Nanobody design against HlyU

The target is the transcriptional activator HlyU from a Gammaproteobacteria bacterium, possibly just one domain of it.

Target sequence: MSFLKNLFGSGRAKVNKKEAVTYKGFAIQPCPKNVAHGWTTEAVITFERDGQTQTHRFIRADISFSREDAVDLTLNKVQTMIDSMGEKSFRD

Starting nanobody, numbered sequentially along the chain: QVQLVESGGGLVQAEGSLRLSCLVSGDIASFPSMGWYRQAPGKQREFVARIIPGGLTIYADSVRGRFTISKDNSKKTLYLQMGSLQPEDTAVYYCRLRTSSEYWGQGTQVTVSS

Predicted starting complex, target first:
Amino acid sequence: MSFLKNLFGSGRAKVNKKEAVTYKGFAIQPCPKNVAHGWTTEAVITFERDGQTQTHRFIRADISFSREDAVDLTLNKVQTMIDSMGEKSFRD
Amino acid sequence: QVQLVESGGGLVQAEGSLRLSCLVSGDIASFPSMGWYRQAPGKQREFVARIIPGGLTIYADSVRGRFTISKDNSKKTLYLQMGSLQPEDTAVYYCRLRTSSEYWGQGTQVTVSS
Repeated sequence: MSFLKNLFGSGRAKVNKKEAVTYKGFAIQPCPKNVAHGWTTEAVITFERDGQTQTHRFIRADISFSREDAVDLTLNKVQTMIDSMGEKSFRD
Repeated sequence: QVQLVESGGGLVQAEGSLRLSCLVSGDIASFPSMGWYRQAPGKQREFVARIIPGGLTIYADSVRGRFTISKDNSKKTLYLQMGSLQPEDTAVYYCRLRTSSEYWGQGTQVTVSS
């Protein structure tokens, strides 16, 4: 079972792998969902820690009118989180 | 009001390099998402590369590893460094700026000869 399919669900997530970005060792895949009022602010973040692949969902409440704006907003927010917290963002 | 002027196009041999520039003029409160698109004869305009306000970059697969997008905020200029050029890269290259509105330059021709 694809982990990405489970994370995106049936909420009209539209994944474009060409929008994936690597930043400071984090692989960031934007995956905004088309909802009634626009596009969600969502991504899947993957990185290696102690030889193990870590995978986490990033979700924020912002809604954008266009998909491209949602992707760019998502990438900005993920970058800000990584810059301020690094791997602490994903500790238990 | 925002205007975009591309430059740096020309004729280059295969495996060669070019650097495109896009000068942004007019009132913008902050440097927005900007990118490069291209259109070859008889084809639809296609995405090449985009840089978001925080500096992260997105590339089309066809150019990843060969092209580098960058910006200089003090000069209000977007760049596209193109390396390992192939005849398939021949196109008119357009600078694009996205705020609440969408702005395009008039384009600069890049021709790669074999």

All structures and binding outcomes here are computed predictions, not measurements.

Round 1 makes S33F, I52Y and L56K, and affinity for the target will probably fall sharply. In the starting nanobody, S33 in CDR1 hydrogen-bonds to target D72. In CDR2, I52 rests against target D72, L75 and N76, and L56 against Y23, L75 and Q79. The variant cannot be placed reliably, perhaps because the rings crowd the target helix or the lysine brings charge to a largely nonpolar patch. The parent sequence, meaning the best design so far, stays as it is.

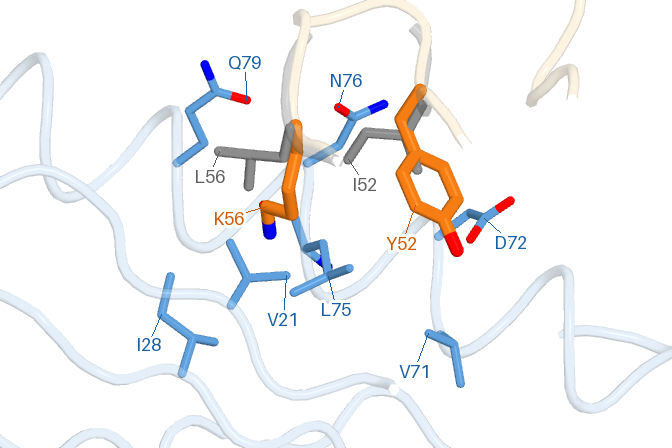
L56K and I52Y laid onto the parent's pose near target D72, L75 and Q79, with old side chains gray, new ones orange and target residues blue. Throughout, dashed lines are the polar contacts of just the one model drawn; some don't hold up in repeat predictions, and the text doesn't count them.

The short version for round 2, I58V with R98N: likely much worse binding. Parent I58 in CDR2 touches target E19 and L75, while R98 in CDR3 lies against E68 and forms a salt bridge with D69. Valine has less reach and asparagine has no charge, so either could matter. No dependable binding pose emerges, and both changes are dropped.

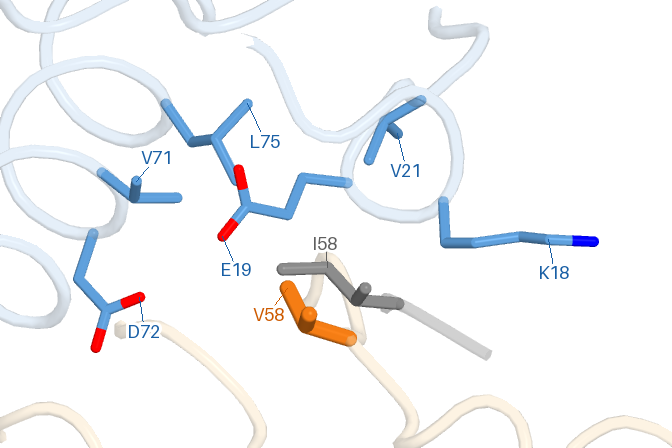
I58V beside target E19, V21 and L75.

A quick pass on round 3, P53R with I58L, suggests that it helps predicted binding. In CDR2, P53 only grazes target N76, whereas R53 leans on it and hydrogen-bonds to it through the backbone. L58 keeps the isoleucine's contacts with target E19 and L75, and framework D61 gains a salt bridge to target K18. Replacing the rigid proline may let the loop settle closer, though neither change is tested alone. Both enter the parent sequence.

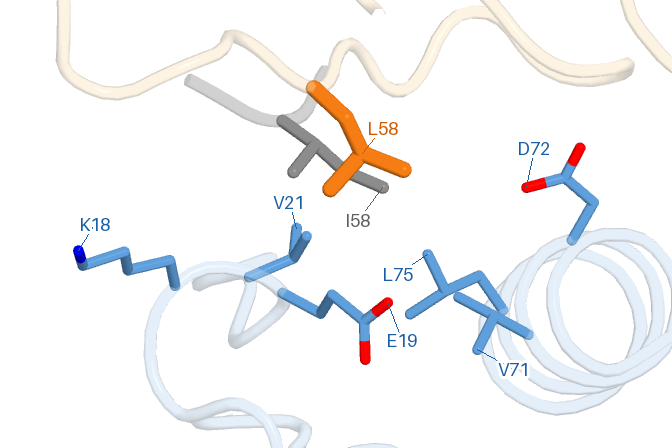
I58L beside target E19, V21 and L75.

What round 4, P32L with T99A, does to predicted binding is improve it. P32 in CDR1 has no lasting target contact, but L32 reaches target D72 and L73, and the binder's S33 and I52 gain contact with D72 and N76 respectively. Position 99 in CDR3 makes no consistent contact as either residue. Added nonpolar contact from the leucine is a plausible explanation, though T99A could act indirectly. Both are carried forward.

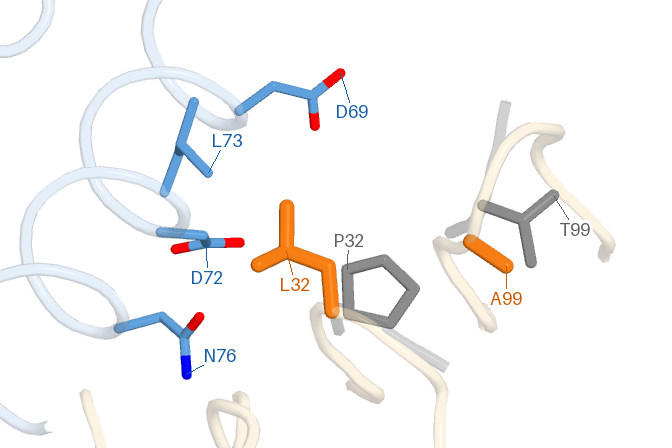
P32L and T99A, with target D69, D72, L73 and N76.

The round 5 mutant, R50H with I52F and L56I, is classed as strongly affinity-reducing in the prediction. Parent R50 in CDR2 forms salt bridges with target E68 and D72, which a shorter, mostly neutral histidine is unlikely to match. The other changes reshape the side chains covering target L75 and, for L56, V21 and Y23. The variant finds no convincing pose and is discarded.

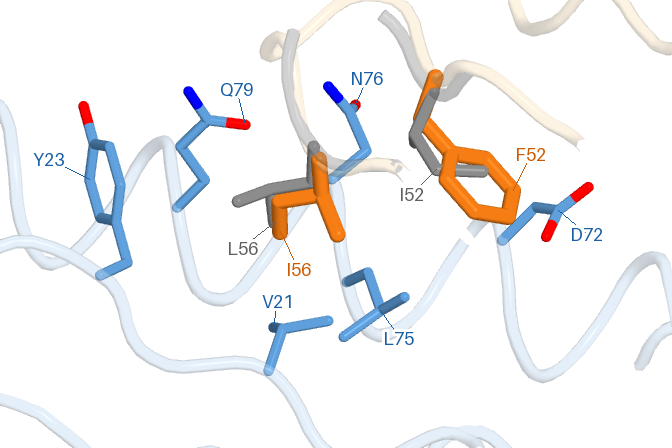
L56I and I52F laid onto the parent's pose near target V21, Y23 and L75.

With I52K, G55H and L56N in round 6, affinity will probably drop steeply. Parent I52 and L56 both cover target L75, and G55 just brushes Q79. The variant's position on the target is uncertain, but exchanging hydrophobic residues for charged and polar ones plausibly spoils that cover. The parent sequence stands.

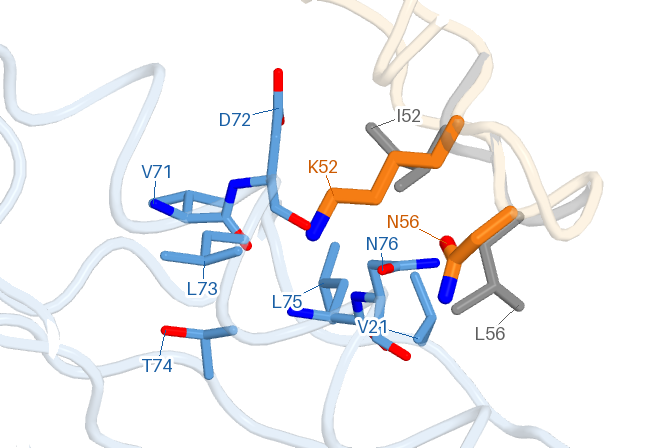
I52K and L56N laid onto the parent's pose near target V21, D72 and L75.

For round 7, R50K with L58R, the short version is likely worse binding. K50 keeps the salt bridges to target E68 and D72 but loses the arginine's close fit against E68. R58 touches target E19 and V21, where leucine touches E19 and L75. Charge alone may not be enough at 50, or the cost may lie in uncovering L75. Neither change is kept.

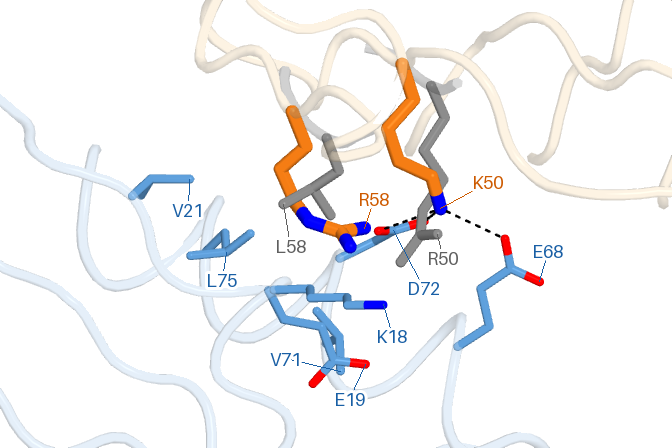
L58R and R50K among target E19, V21, E68, D72 and L75.

At a glance, round 8, G54Q with R96S, seems to hurt predicted binding badly. Q54 in CDR2 retains the glycine's backbone hydrogen bond to target Q79, presses against that residue and adds a hydrogen bond to T80. In CDR3, S96 loses the arginine's salt bridges to target E68 and D69 and makes no lasting contact. The lost charge pairing is the more visible cost, although glutamine may also strain the loop. The parent is unchanged.

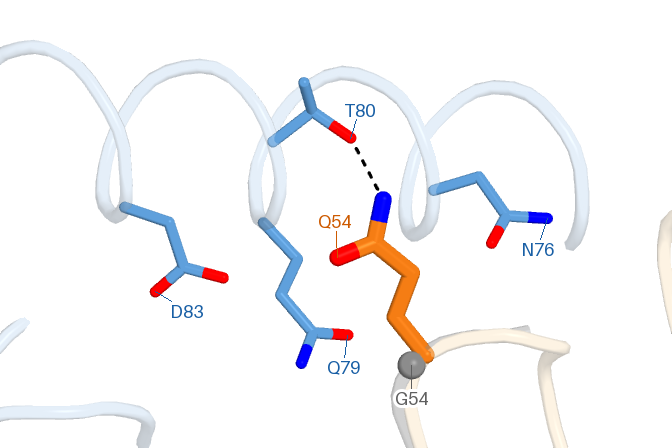
G54Q near target N76, Q79 and T80.

Round 9 brings M34I, L56F and R98K, and its predicted effect relative to the parent is to improve binding. F56 meets the same target residues as leucine, V21, Y23, L75 and Q79, and its broad ring may fill this patch better. Position 34 in CDR1 stays out of contact. K98 still touches target D69 but loses the salt bridge, while binder I52 slips off N76 and L58 off L75. The contacts do not clearly explain the gain, and all three changes join the parent sequence.

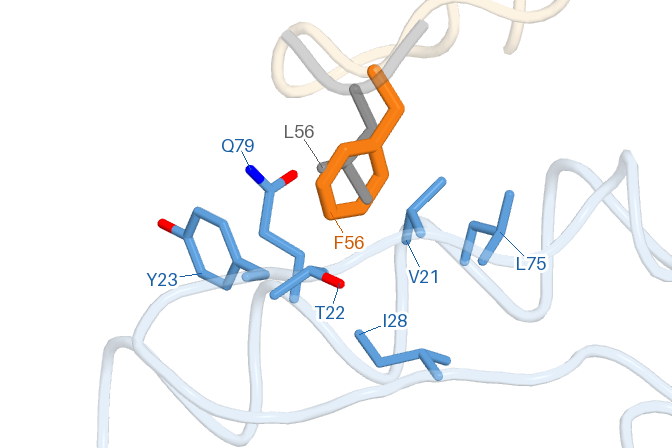
L56F beside target V21, Y23, L75 and Q79.

In round 10, L32I with I52F is predicted to be a strongly affinity-reducing mutant. I32 touches target D72 and N76, giving up the leucine's contact with L73. F52 keeps the isoleucine's partners, D72 and L75, but neighboring binder R53 comes away from N76. The altered branching at 32 or the extra bulk at 52 may disturb the fit along the helix. Both are dropped.

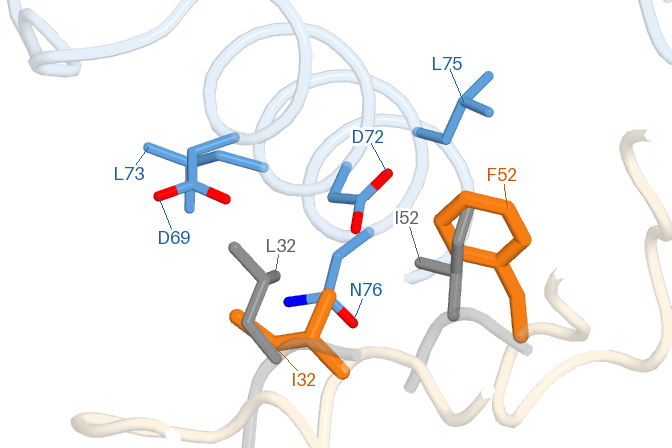
L32I and I52F along target D72, L73, L75 and N76.

Given L58K and R96K in round 11, affinity will probably decrease. K58 stays against target E19 and adds a hydrogen bond to its backbone, but K96 bridges only to E68, where arginine also reaches D69. Binder L32 gains contact with D69, while E102 comes close to that like charge. Binder I52 leaves L75, and R64 leaves K18. Poorer pairing with the target's acids may outweigh the new bond, and the parent is retained.

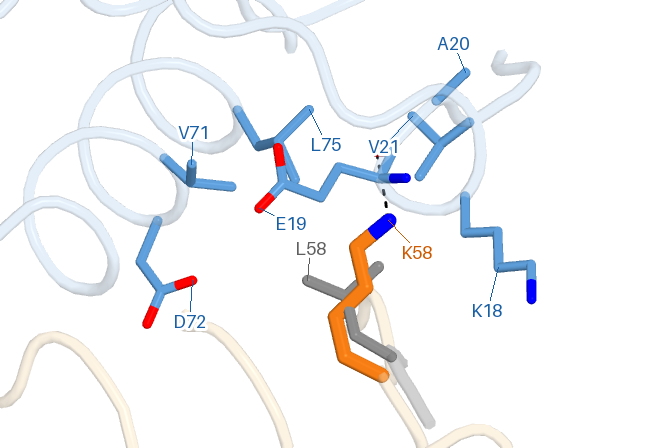
L58K beside target K18, E19 and V21.

Round 12 is I52L with G55S, and in short, binding is likely worse. L52 touches target D72 and L75 just as isoleucine does, while S55 loses the glycine's faint contact with Q79. Binder L32 picks up N76, but R53 loses it, and G54 loses its backbone hydrogen bond to Q79. These conservative changes appear to shift the tip of CDR2, and neither is adopted.

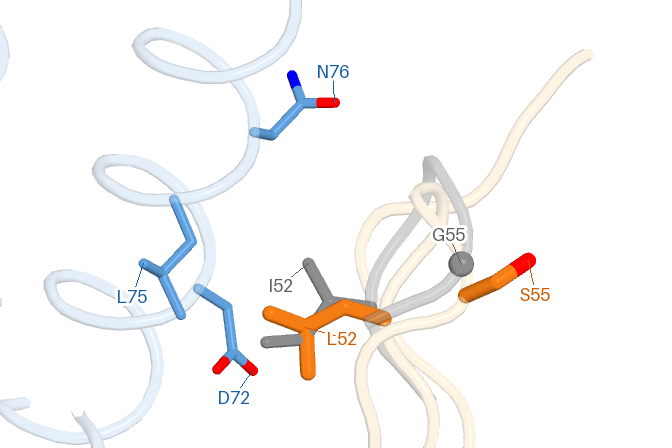
I52L and G55S near target D72, L75 and N76.

A quick look at round 13, R50N with R53N, points to much weaker predicted binding. Parent R50 pairs with target E68 and D72, and R53 rests on N76. Short, neutral asparagines cannot form salt bridges and remove positive charge facing an acidic helix, which may be why no clear pose is found. Both arginines stay.

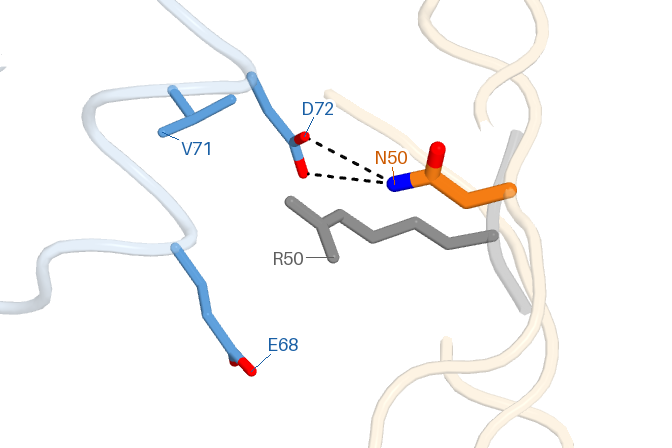
R50N facing target E68, V71 and D72.

What S33T, G54T and L58F do to predicted binding in round 14 is reduce it greatly. T33 keeps the hydrogen bond to target D72 and fits more closely against it. T54 touches target N76 and Q79, with a side-chain hydrogen bond to Q79 replacing the backbone one. F58 reaches V21 and L75 as well as E19. However, binder Y37 loses E68 and R53 loses N76, so the larger side chains may be nudging the nanobody out of place. None is kept.

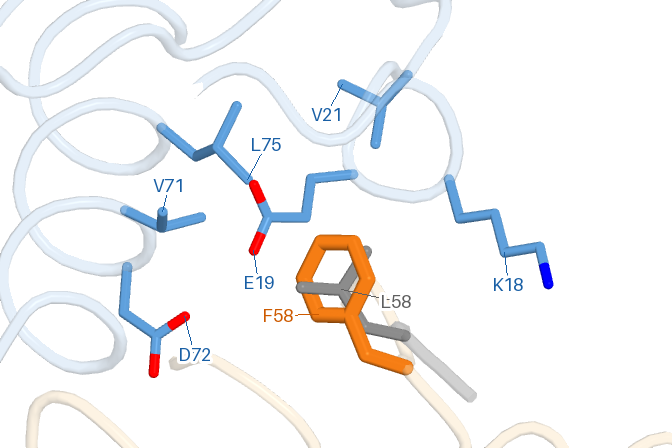
L58F beside target E19, V21 and L75.

Round 15's mutant combines R50A, G54S and L58N, and its predicted class is strongly affinity-reducing. Alanine cannot replace R50's salt bridges to target E68 and D72. Serine restricts the backbone at G54, which bonds to target Q79, and asparagine replaces the leucine lying against E19. The variant has no trustworthy pose to separate these effects, and it is set aside.

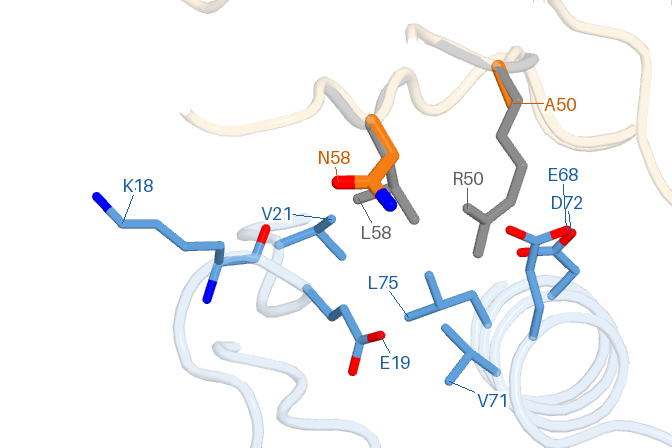
L58N and R50A laid onto the parent's pose near target E19, E68 and D72.

In the event of R53Y and L58N, tried in round 16, affinity will probably be far lower. Parent R53 touches target N76, and L58 touches E19. Tyrosine removes a positive charge and asparagine removes nonpolar surface, but with the variant's placement unresolved, contacts cannot show which matters. The parent carries on.

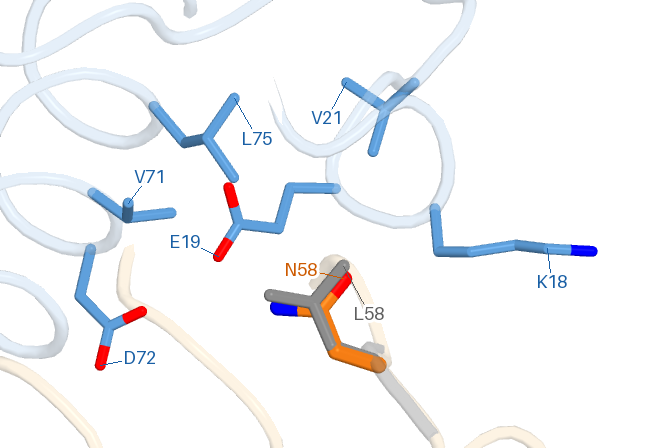
L58N near target E19, V21 and L75.

The summary for round 17, L32Q with I52Y and L58Y: likely far worse binding. Glutamine puts a polar group where L32 meets target D72 and L73. The tyrosines add bulk where I52 meets D72 and L75 and where L58 meets E19. No reliable pose results, consistent with crowding or lost hydrophobic contact, and the changes are discarded.

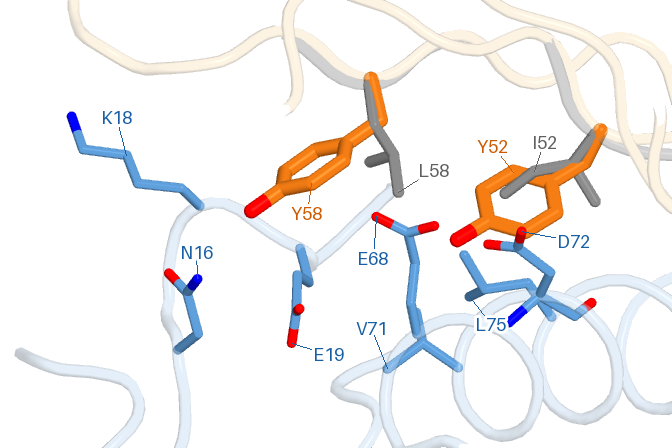
L58Y and I52Y laid onto the parent's pose near target E19, D72 and L75.

On a quick pass, round 18, R53G with F56I and L58I, seems to hurt predicted binding greatly. G53 only skims target N76, I56 loses the ring's contact with Y23, and I58 trades E19 for L75. Binder L32 and I52 gain D69 and N76 respectively, while R64 leaves K18. Thinner coverage by CDR2 is a reasonable explanation, and the parent remains.

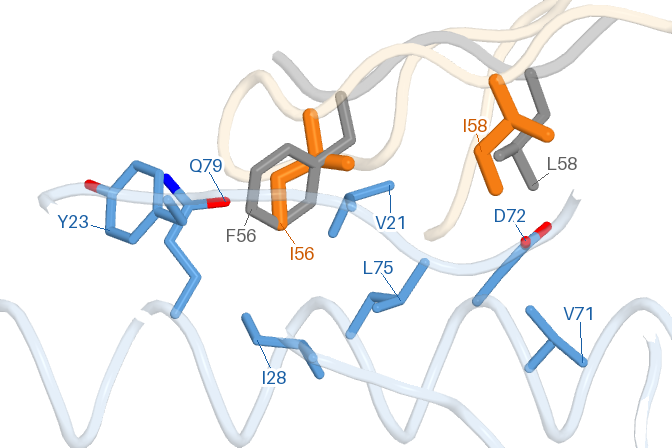
F56I and L58I near target V21, Y23, L75 and Q79.

The best design is the one from round 9, carrying P32L, M34I, P53R, L56F, I58L, R98K and T99A. It is predicted to bind far better than the starting nanobody, and its modelled interface is well defined.

Final nanobody: QVQLVESGGGLVQAEGSLRLSCLVSGDIASFLSIGWYRQAPGKQREFVARIIRGGFTLYADSVRGRFTISKDNSKKTLYLQMGSLQPEDTAVYYCRLKASSEYWGQGTQVTVSS

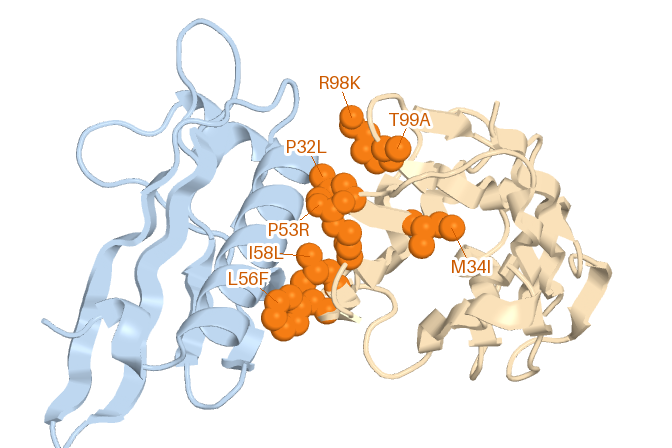
The whole final complex, with the target pale blue, the binder pale orange and side chains that differ from the start as orange spheres.

The predictions favor a binder that meets the target's acidic E68, D69 and D72 with arginines at 50 and 96, supported by hydrogen bonds from S33 and framework Y37. Even lysine at 50 or 96 appears only in poorer variants, whereas lysine at 98 is tolerated. The target's nonpolar surface suits leucine at 32 against L73, isoleucine at 52 against L75, and phenylalanine at 56 across V21, Y23 and L75. Arginine at 53 against target N76, glycine at 54 bonding to Q79, and leucine at 58 beside E19 complete the preferred set.

The predictions weigh against removing those arginines, putting rings at 52, placing polar or charged residues at 56 or 58, and replacing the glycines at 54 and 55. Extra contacts do not by themselves signal better predicted binding. Since every round combines changes, these preferences are inferred from patterns and are not isolated effects.